# Designing a nanobody against a bacterial nitrate reductase molybdenum cofactor assembly chaperone

Target: MSMQQSYHALARLFEYPQEREQLLASYDALSSYLRRSGIESRAHLFGEMLENCTLAELQEDYVARFDFNPAAAPYLGHHLYGDNQKKGGYMIQVKQEYGRHDFDAPGDELPDHLGVLLAFLAHLARRGEDGFRREFIEKLVLPGINKLLGSSIERDPSPWLTLVEAAELLCSADCREEATC

Starting nanobody (both chains are numbered sequentially): DVQLVESGGGLVHPGGSLRLSCAASGRTSITSRTGWFRQAPGKDREFVAAIGRFSGKTYYADSVQGRFTISRDNDKNSVYLQMNSLKPEDTAVYYCAAGVNVRNTDAEGEYDYWGRGTQVTVSS

Co-folded model of the target and the binder:
């Protein structure tokens, strides 16, 4: 299990769930990577939800936590800047980096959606652009993830939000590898 | 589809131990729980133990609690049942079962895929 595959799997888990089998496969890939890498997370709570819930129930919980809860909505520009004019600049910068690196973002989603950002990280890992990937994480991804965690994780019991924690841990581990070389 | 193959059955004396294995192959990504059921001659199939694929949470029938231990090796897609302190009443065909969405862990109707079974005989 590679870092590219773990970013891809986590990106898929932030998409609206359309097939239960895809959720199980994506979670299995993520949890295997976290275990082998010695990364301890609360994502096992998400695994318990997958074991015990139907697709319809997973879809309902996704909507309640990500679509109807502004504190947990997975749009990093919002958590960083709210309605500040700097949000527009952030969105433009992220979209420009997608273009510069030949990344075809999913057509219907905003560029600052955490799932889209994680898919971009998977894309950069696949292309071997490790230095840029870690800089992008440090400057444009982790600060937003930390704001999202600060606004939601301690007060919301939803297992979906443990995936935000997993994203932070994965991104932090990625950056630490470069720092120690 | 998912295919389940049991192994490790046999004849043991009372108080002995056996370790059953269940190897899963095929579309194993669709299942979320794997467990063991057993059927003695002339009796209904009964729940023995189960384990959650991701959580590792274990479930046991009262009759085996403390004597049997279920475990899972995710890398090998295998589930194991360590059976200690075996009694004559544990004599049965043991079936591995896996379910896509299992809410009532001890209900056999919740499990979608079944192995062919392995015989366990506990006798003097």
């Amino acid at each position: 299990m590679s870092m590219q595959q773990s970013y891809h799997a986590l990106a898929r888990l932030f998409e609206y769930p359309q097939e239960r089998e895809q959720l199980l496969a994506s979670y299995d890939a993520l949890s295997s990577y976290l275990r082998r890498s010695g990364i301890e997370s609360r994502a096992h709570l998400f695994g318990e939800m997958l074991e015990n819930c139907t697709l319809a129930e997973l879809q309902e919980d996704y909507v309640a936590r990500f679509d109807f809860n502004p504190a947990a909505a997975p749009y990093l520009g919002h958590h960083l800047y709210g309605d500040n004019q700097k949000k527009g600049g952030y969105m433009i910068q992220v979209k420009q980096e997608y273009g510069r690196h030949d990344f075809d973002a999913p057509g219907d989603e905003l560029p600052d959606h955490l799932g889209v950002l994680l898919a971009f990280l998977a894309h950069l890992a696949r292309r071997g652009e490790d230095g840029f990937r870690r800089e992008f994480i440090e400057k444009l991804v982790l600060p937003g993830i930390n704001k999202l965690l600060g606004s939601s994780i301690e007060r919301d019991p939803s297992p979906w939000l443990t995936l935000v924690e997993a994203a932070e841990l994965l991104c932090s581990a990625d950056c630490r590898e470069e720092a120690t070389c | 589809d998912v295919q389940l193959v049991e192994s490790g059955g046999g004849l043991v004396h009372p108080g002995g131990s056996l370790r059953l294995s269940c190897a899963a192959s095929g579309r194993t990504s669709i299942t979320s729980r794997t467990g063991w059921f057993r059927q003695a001659p002339g009796k209904d199939r009964e729940f023995v133990a189960a384990i959650g694929r991701f959580s590792g949470k274990t479930y046991y029938a009262d009759s085996v609690q403390g004597r049997f231990t279920i475990s899972r090796d995710n890398d090998k897609n295998s589930v194991y049942l360590q059976m200690n302190s075996l009694k004559p009443e544990d004599t049965a065909v043991y079936y591995c079962a896996a379910g896509v969405n299992v809410r009532n862990t001890d209900a056999e109707g919740e499990y979608d895929y079944w192995g062919r079974g392995t015989q366990v005989t506990v006798s003097s």

All structures and changes in binding described here are computed predictions, not measurements.

## Trial 1

Problem: The binder's S55, in CDR2, packs against target E48 and makes backbone and side-chain hydrogen bonds to E51. If a variant with S to Y at position 55 were built, would it beat the starting design?

Solution: Probably not; it is predicted to fall short. No reliable bound structure emerges. Tyrosine keeps a hydroxyl, but probably holds it too far out to replace serine's.

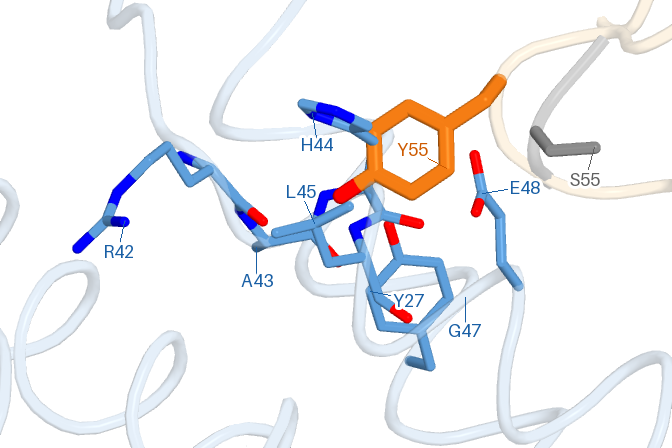
S to Y at position 55, overlaid on the earlier pose near target H44, G47 and E48, with the old side chain gray, the new one orange and target residues blue. Throughout, dashed lines are the polar contacts of just the one model drawn; the text follows the consensus of the predictions, so the two can differ.

## Trial 2

Problem: Now take S to D at position 55, again replacing the serine that touches target E48 and E51. How does this variant stack up against the starting design?

Solution: Behind it in predicted binding, with no dependable pose. Aspartate cannot normally donate serine's hydrogen bond, and its negative charge is probably unwelcome beside glutamates.

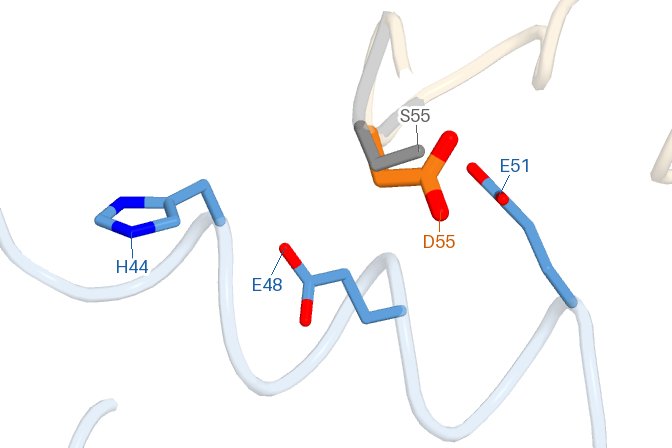
S to D at position 55, overlaid on the earlier pose near target H44, E48 and E51.

## Trial 3

Problem: The binder's F54, in CDR2, rests on target L24, Y27, D28, G47, L50 and E51, and its backbone hydrogen-bonds to E51. What would you expect from F to E at position 54?

Solution: Expect weaker binding, likely. The model cannot place this variant with confidence. Glutamate would bring a charge to a largely nonpolar patch whose edges, D28 and E51, are already negative.

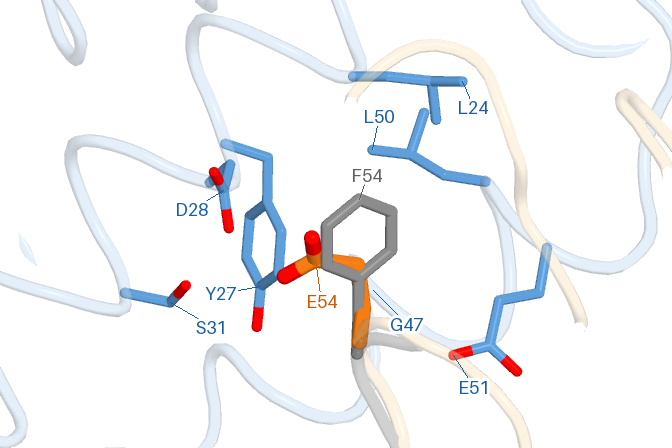
F to E at position 54, overlaid on the earlier pose near target L24, Y27, D28, L50 and E51.

## Trial 4

Problem: The binder's S32, in CDR1, packs against target E51. What is the verdict on S to T at position 32?

Solution: Beneficial, by prediction, and this variant becomes the current lead. T32 keeps the E51 contact and also reaches target L24. Its extra methyl group probably fills a little space against the leucine while preserving a small polar side chain.

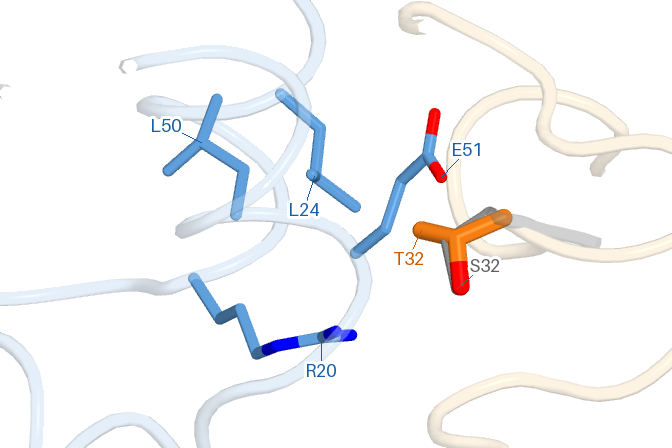
S to T at position 32, with target L24 and E51.

## Trial 5

Problem: The binder's R103, in CDR3, forms a salt bridge with target E57 and a hydrogen bond to the backbone of N52. Does R to Y at position 103 cost affinity?

Solution: Yes, a large loss is predicted, and no convincing pose is found. Tyrosine has no positive charge to pair with E57, and its rigid ring probably cannot copy arginine's flexible reach.

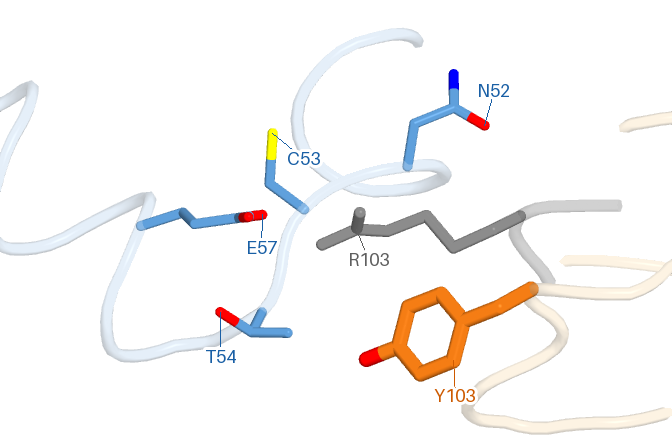
R to Y at position 103, with target N52 and E57.

## Trial 6

Problem: The binder's G52, in CDR2, only grazes target E51. Would a variant with G to H at position 52 outdo the current lead?

Solution: Probably not; it is predicted to fall far short, and its placement is uncertain. A faint contact need not mean spare room. Glycine may let this loop sit close to E51, where a ring would crowd it.

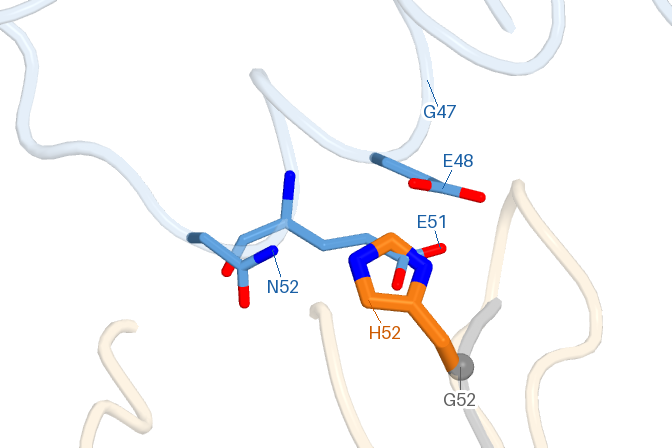
G to H at position 52, overlaid on the earlier pose near target E48, E51 and N52.

## Trial 7

Problem: In the current lead, binder F54 lies against target L24, Y27, D28, G47 and E51, with a backbone hydrogen bond to E51. How does F to L at position 54 compare?

Solution: Ahead in predicted binding, so L54 joins T32 in the current lead. Leucine gives up D28, picks up L50 and adds a backbone-mediated hydrogen bond with Y27. Elsewhere, the binder's framework D75 gains salt bridges with target R35 and R36, and its N101 hydrogen-bonds to the backbone of E51. A smaller nonpolar side chain may let the whole binder settle more snugly.

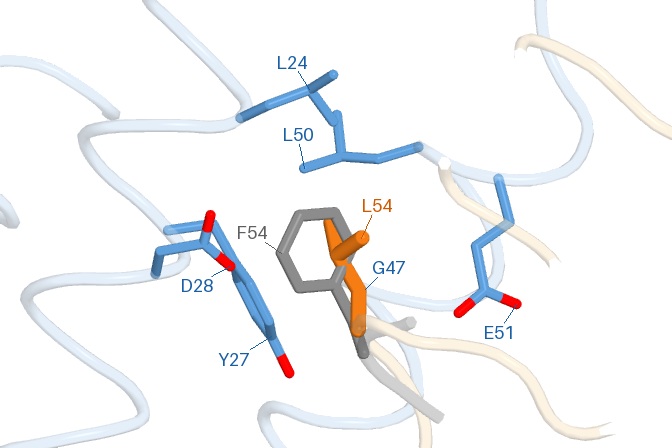
F to L at position 54, with target L24, Y27, G47, L50 and E51.

## Trial 8

Problem: With T32 and L54 in place, binder S55 still packs on target E48 and hydrogen-bonds to E51. What would you expect from S to Y at position 55 now?

Solution: Expect much weaker binding, likely. Again there is no trustworthy pose. Shrinking the neighboring residue does not appear to make tyrosine a workable substitute.

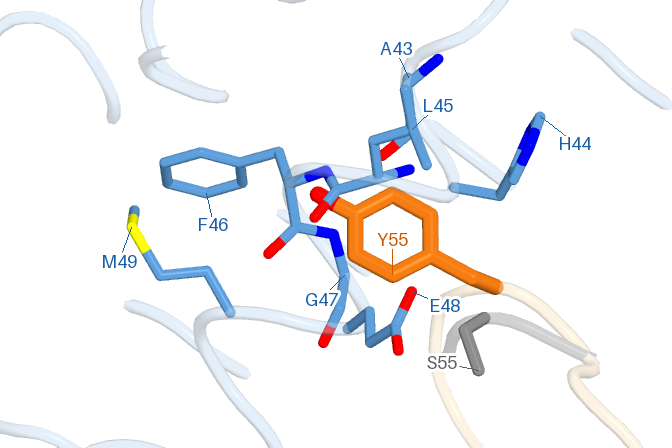
S to Y at position 55, overlaid on the earlier pose near target H44, G47 and E48.

## Trial 9

Problem: The binder's S29, in CDR1, brushes target E21 and L24. What is the verdict on S to T at position 29?

Solution: Neutral in the prediction, so the current lead stands. Threonine also reaches D28, but all its contacts remain faint. Unlike at position 32, the added methyl seems to find nothing firm to rest on.

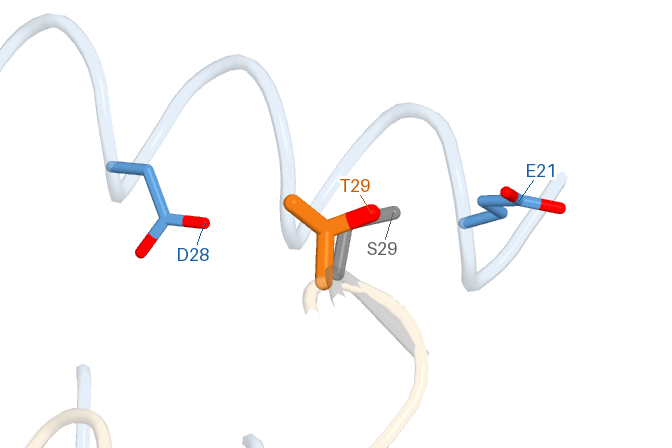
S to T at position 29, with target E21 and D28.

## Trial 10

Problem: The binder's R27, in CDR1, forms a salt bridge with target E21. Does R to Y at position 27 cost affinity?

Solution: No, predicted affinity is about preserved, and the current lead keeps R27. Tyrosine packs on E21 and hydrogen-bonds to it, which may compensate for the missing charge. Elsewhere, binder N101 gains contact with target R20, while L54 loses L24 and R103 loses its bond to the N52 backbone.

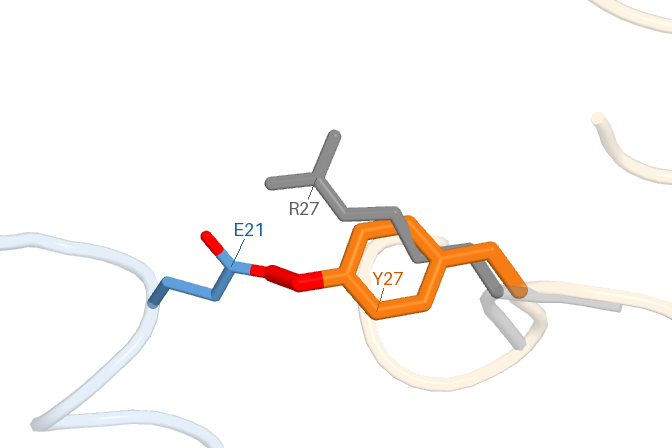
R to Y at position 27, with target E21.

## Trial 11

Problem: The binder's R33, in CDR1, makes a salt bridge with target E51 and a hydrogen bond to N52. Would a variant with R to H at position 33 beat the current lead?

Solution: Probably not; weaker binding is predicted. Histidine, shorter and mostly uncharged, merely packs on E51. Binder L54 also stops packing on E51, and N101 and R103 lose their hydrogen bonds to the target backbone. The arginine may therefore steady its neighbors too.

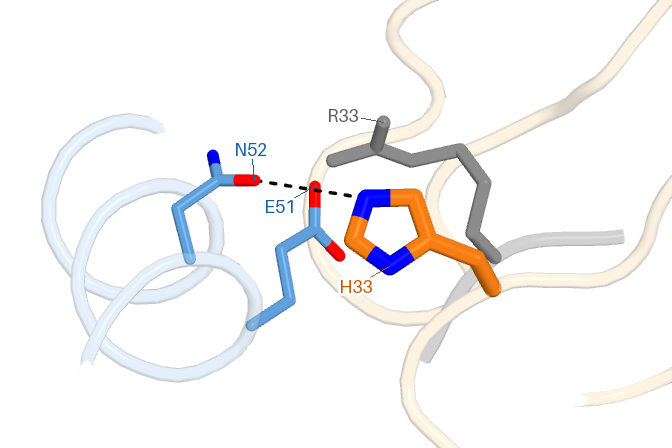
R to H at position 33, with target E51 and N52.

## Trial 12

Problem: Binder S55 touches target E48 and bonds to E51 through both backbone and side chain. How does S to A at position 55 stack up against the current lead?

Solution: Far behind it, by prediction. Alanine retains the E48 packing and the backbone bond, and binder N101 gains contact with target R20, but the side-chain bond to E51 disappears. Since alanine is essentially serine without its hydroxyl, that group appears crucial.

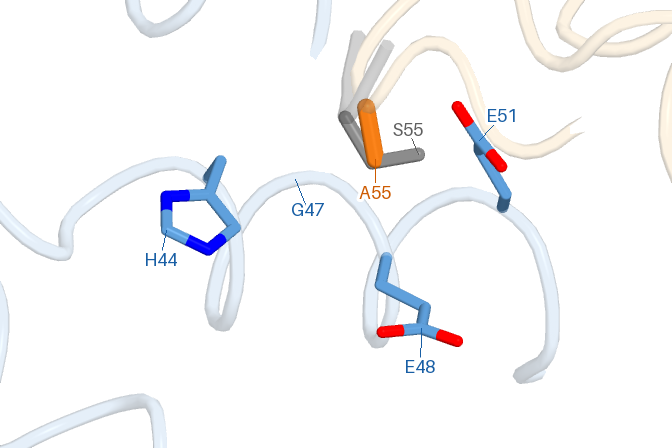
S to A at position 55, with target E48 and E51.

## Trial 13

Problem: Binder L54 packs on target L24, Y27, G47, L50 and E51, with backbone-mediated hydrogen bonds to Y27 and E51. What would you expect from L to H at position 54?

Solution: Expect a steep drop in binding, probably. Histidine keeps most contacts but loses L50, while binder N101 trades its bond to the E51 backbone for packing on R20. These modest shifts hardly explain so large a drop. Burying a polar ring here may be costly, consistent with glutamate's poor showing.

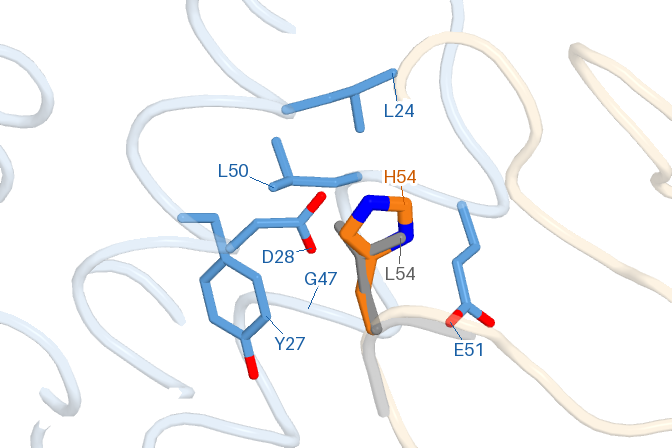
L to H at position 54, with target L24, Y27, L50 and E51.

## Trial 14

Problem: Binder R103 pairs with target E57 and hydrogen-bonds to the N52 backbone. What is the verdict on R to T at position 103?

Solution: Detrimental, according to the model. Threonine makes neither interaction and only skims N52. Binder N101 again swaps its E51 bond for contact with R20. With both tyrosine and threonine falling behind, the position seems to need length and positive charge.

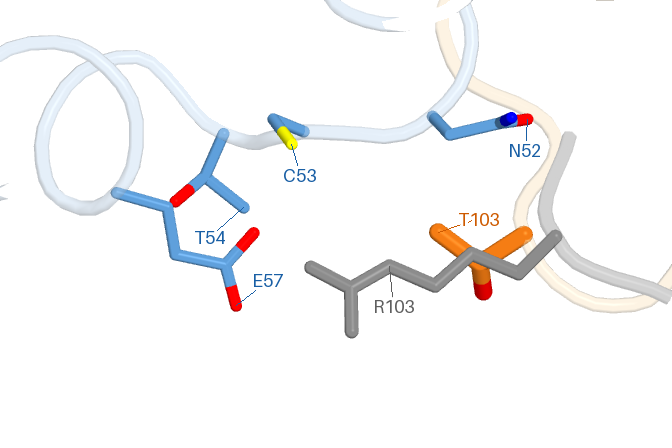
R to T at position 103, with target N52 and E57.

## Trial 15

Problem: Binder T32 sits against target L24 and E51. Does T to K at position 32 cost affinity?

Solution: Yes, predicted affinity falls sharply, and no reliable complex emerges. Lysine might look like a partner for E51, but a long charged chain probably fits poorly where serine and threonine tuck in.

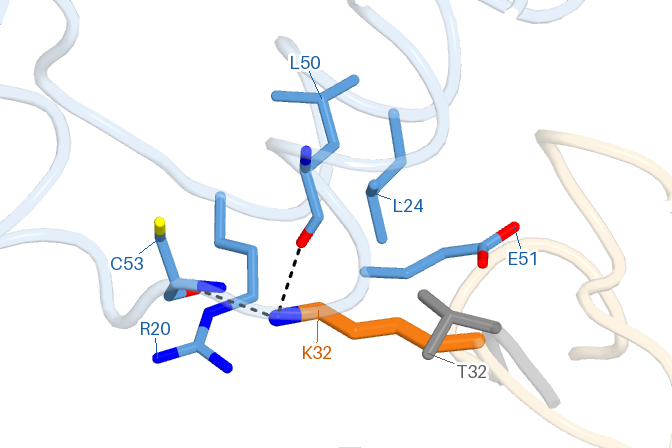
T to K at position 32, with target R20, L24 and E51.

## Trial 16

Problem: Consider S to G at position 55, removing the binder side chain that lies by target E48 and bonds to E51. Would this variant beat the current lead?

Solution: Probably not; it is predicted to trail badly, with no settled pose. Glycine lacks the hydroxyl and may loosen the loop. Tyrosine, aspartate, alanine and glycine all fall behind, suggesting that this spot needs a hydrogen-bond donor at serine's short reach.

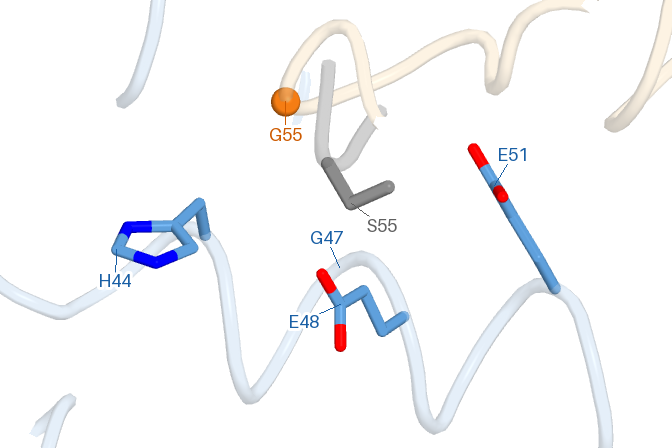
S to G at position 55, with target G47, E48 and E51.

## Trial 17

Problem: The binder's N101, in CDR3, hydrogen-bonds to the backbone of target E51. How does N to L at position 101 compare with the current lead?

Solution: Ahead of it in predicted binding, so this variant takes over. Leucine gives up the hydrogen bond but packs on target R20, N52 and the loop residues C53 and T54. Binder D75 loses its salt bridge with R36. Broader packing probably outweighs an asparagine bond that comes and goes between variants.

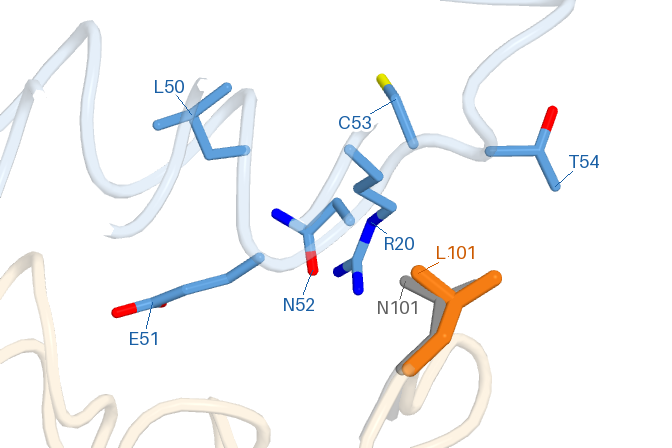
N to L at position 101, with target R20, N52, C53 and T54.

## Trial 18

Problem: The binder's Y59, in CDR2, makes only glancing contact with target E48. What would you expect from Y to W at position 59?

Solution: Expect roughly unchanged binding, so the current lead keeps Y59. Tryptophan finds no lasting contact with the target, suggesting that this position is too peripheral for a larger ring to help.

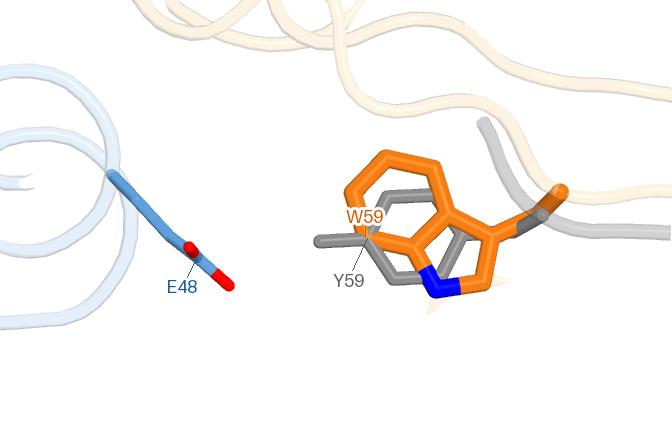
Y to W at position 59, with target E48.

## What this target wants

The best design carries three mutations: S to T at position 32, F to L at position 54 and N to L at position 101. It is predicted to bind far better than the start, with a confidently modelled interface.

Final nanobody: DVQLVESGGGLVHPGGSLRLSCAASGRTSITTRTGWFRQAPGKDREFVAAIGRLSGKTYYADSVQGRFTISRDNDKNSVYLQMNSLKPEDTAVYYCAAGVLVRNTDAEGEYDYWGRGTQVTVSS

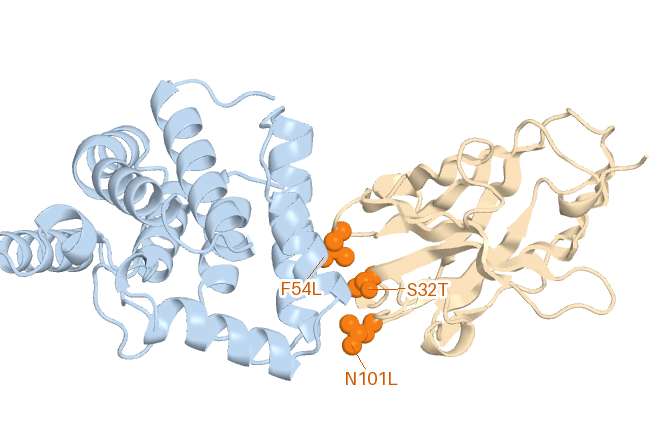
The final complex, with the target pale blue, the binder pale orange and the side chains that differ from the start as orange spheres.

The predictions favor a binder built around the target's helical E51. Binder S55 offers it a short hydroxyl, R33 a positive charge, and the backbone of positions 53 to 55 further hydrogen bonds. Arginine is also favored at binder position 103, facing target E57. Binder R53, K57 and D75 pair with target D28, E48 and R35 respectively, though these positions go untested.

Around this polar core, the predictions favor modestly sized packing groups: leucine at binder position 54 against target L24, Y27 and L50, threonine at 32 against L24, and leucine at 101 against R20 and the C53–T54 loop. Binder positions 27, 29 and 59 tolerate the mutations tried but gain nothing from them.

The predictions argue against polar or charged side chains at binder position 54, a long charged one at 32, a ring in place of G52, and giving up S55, R33 or R103.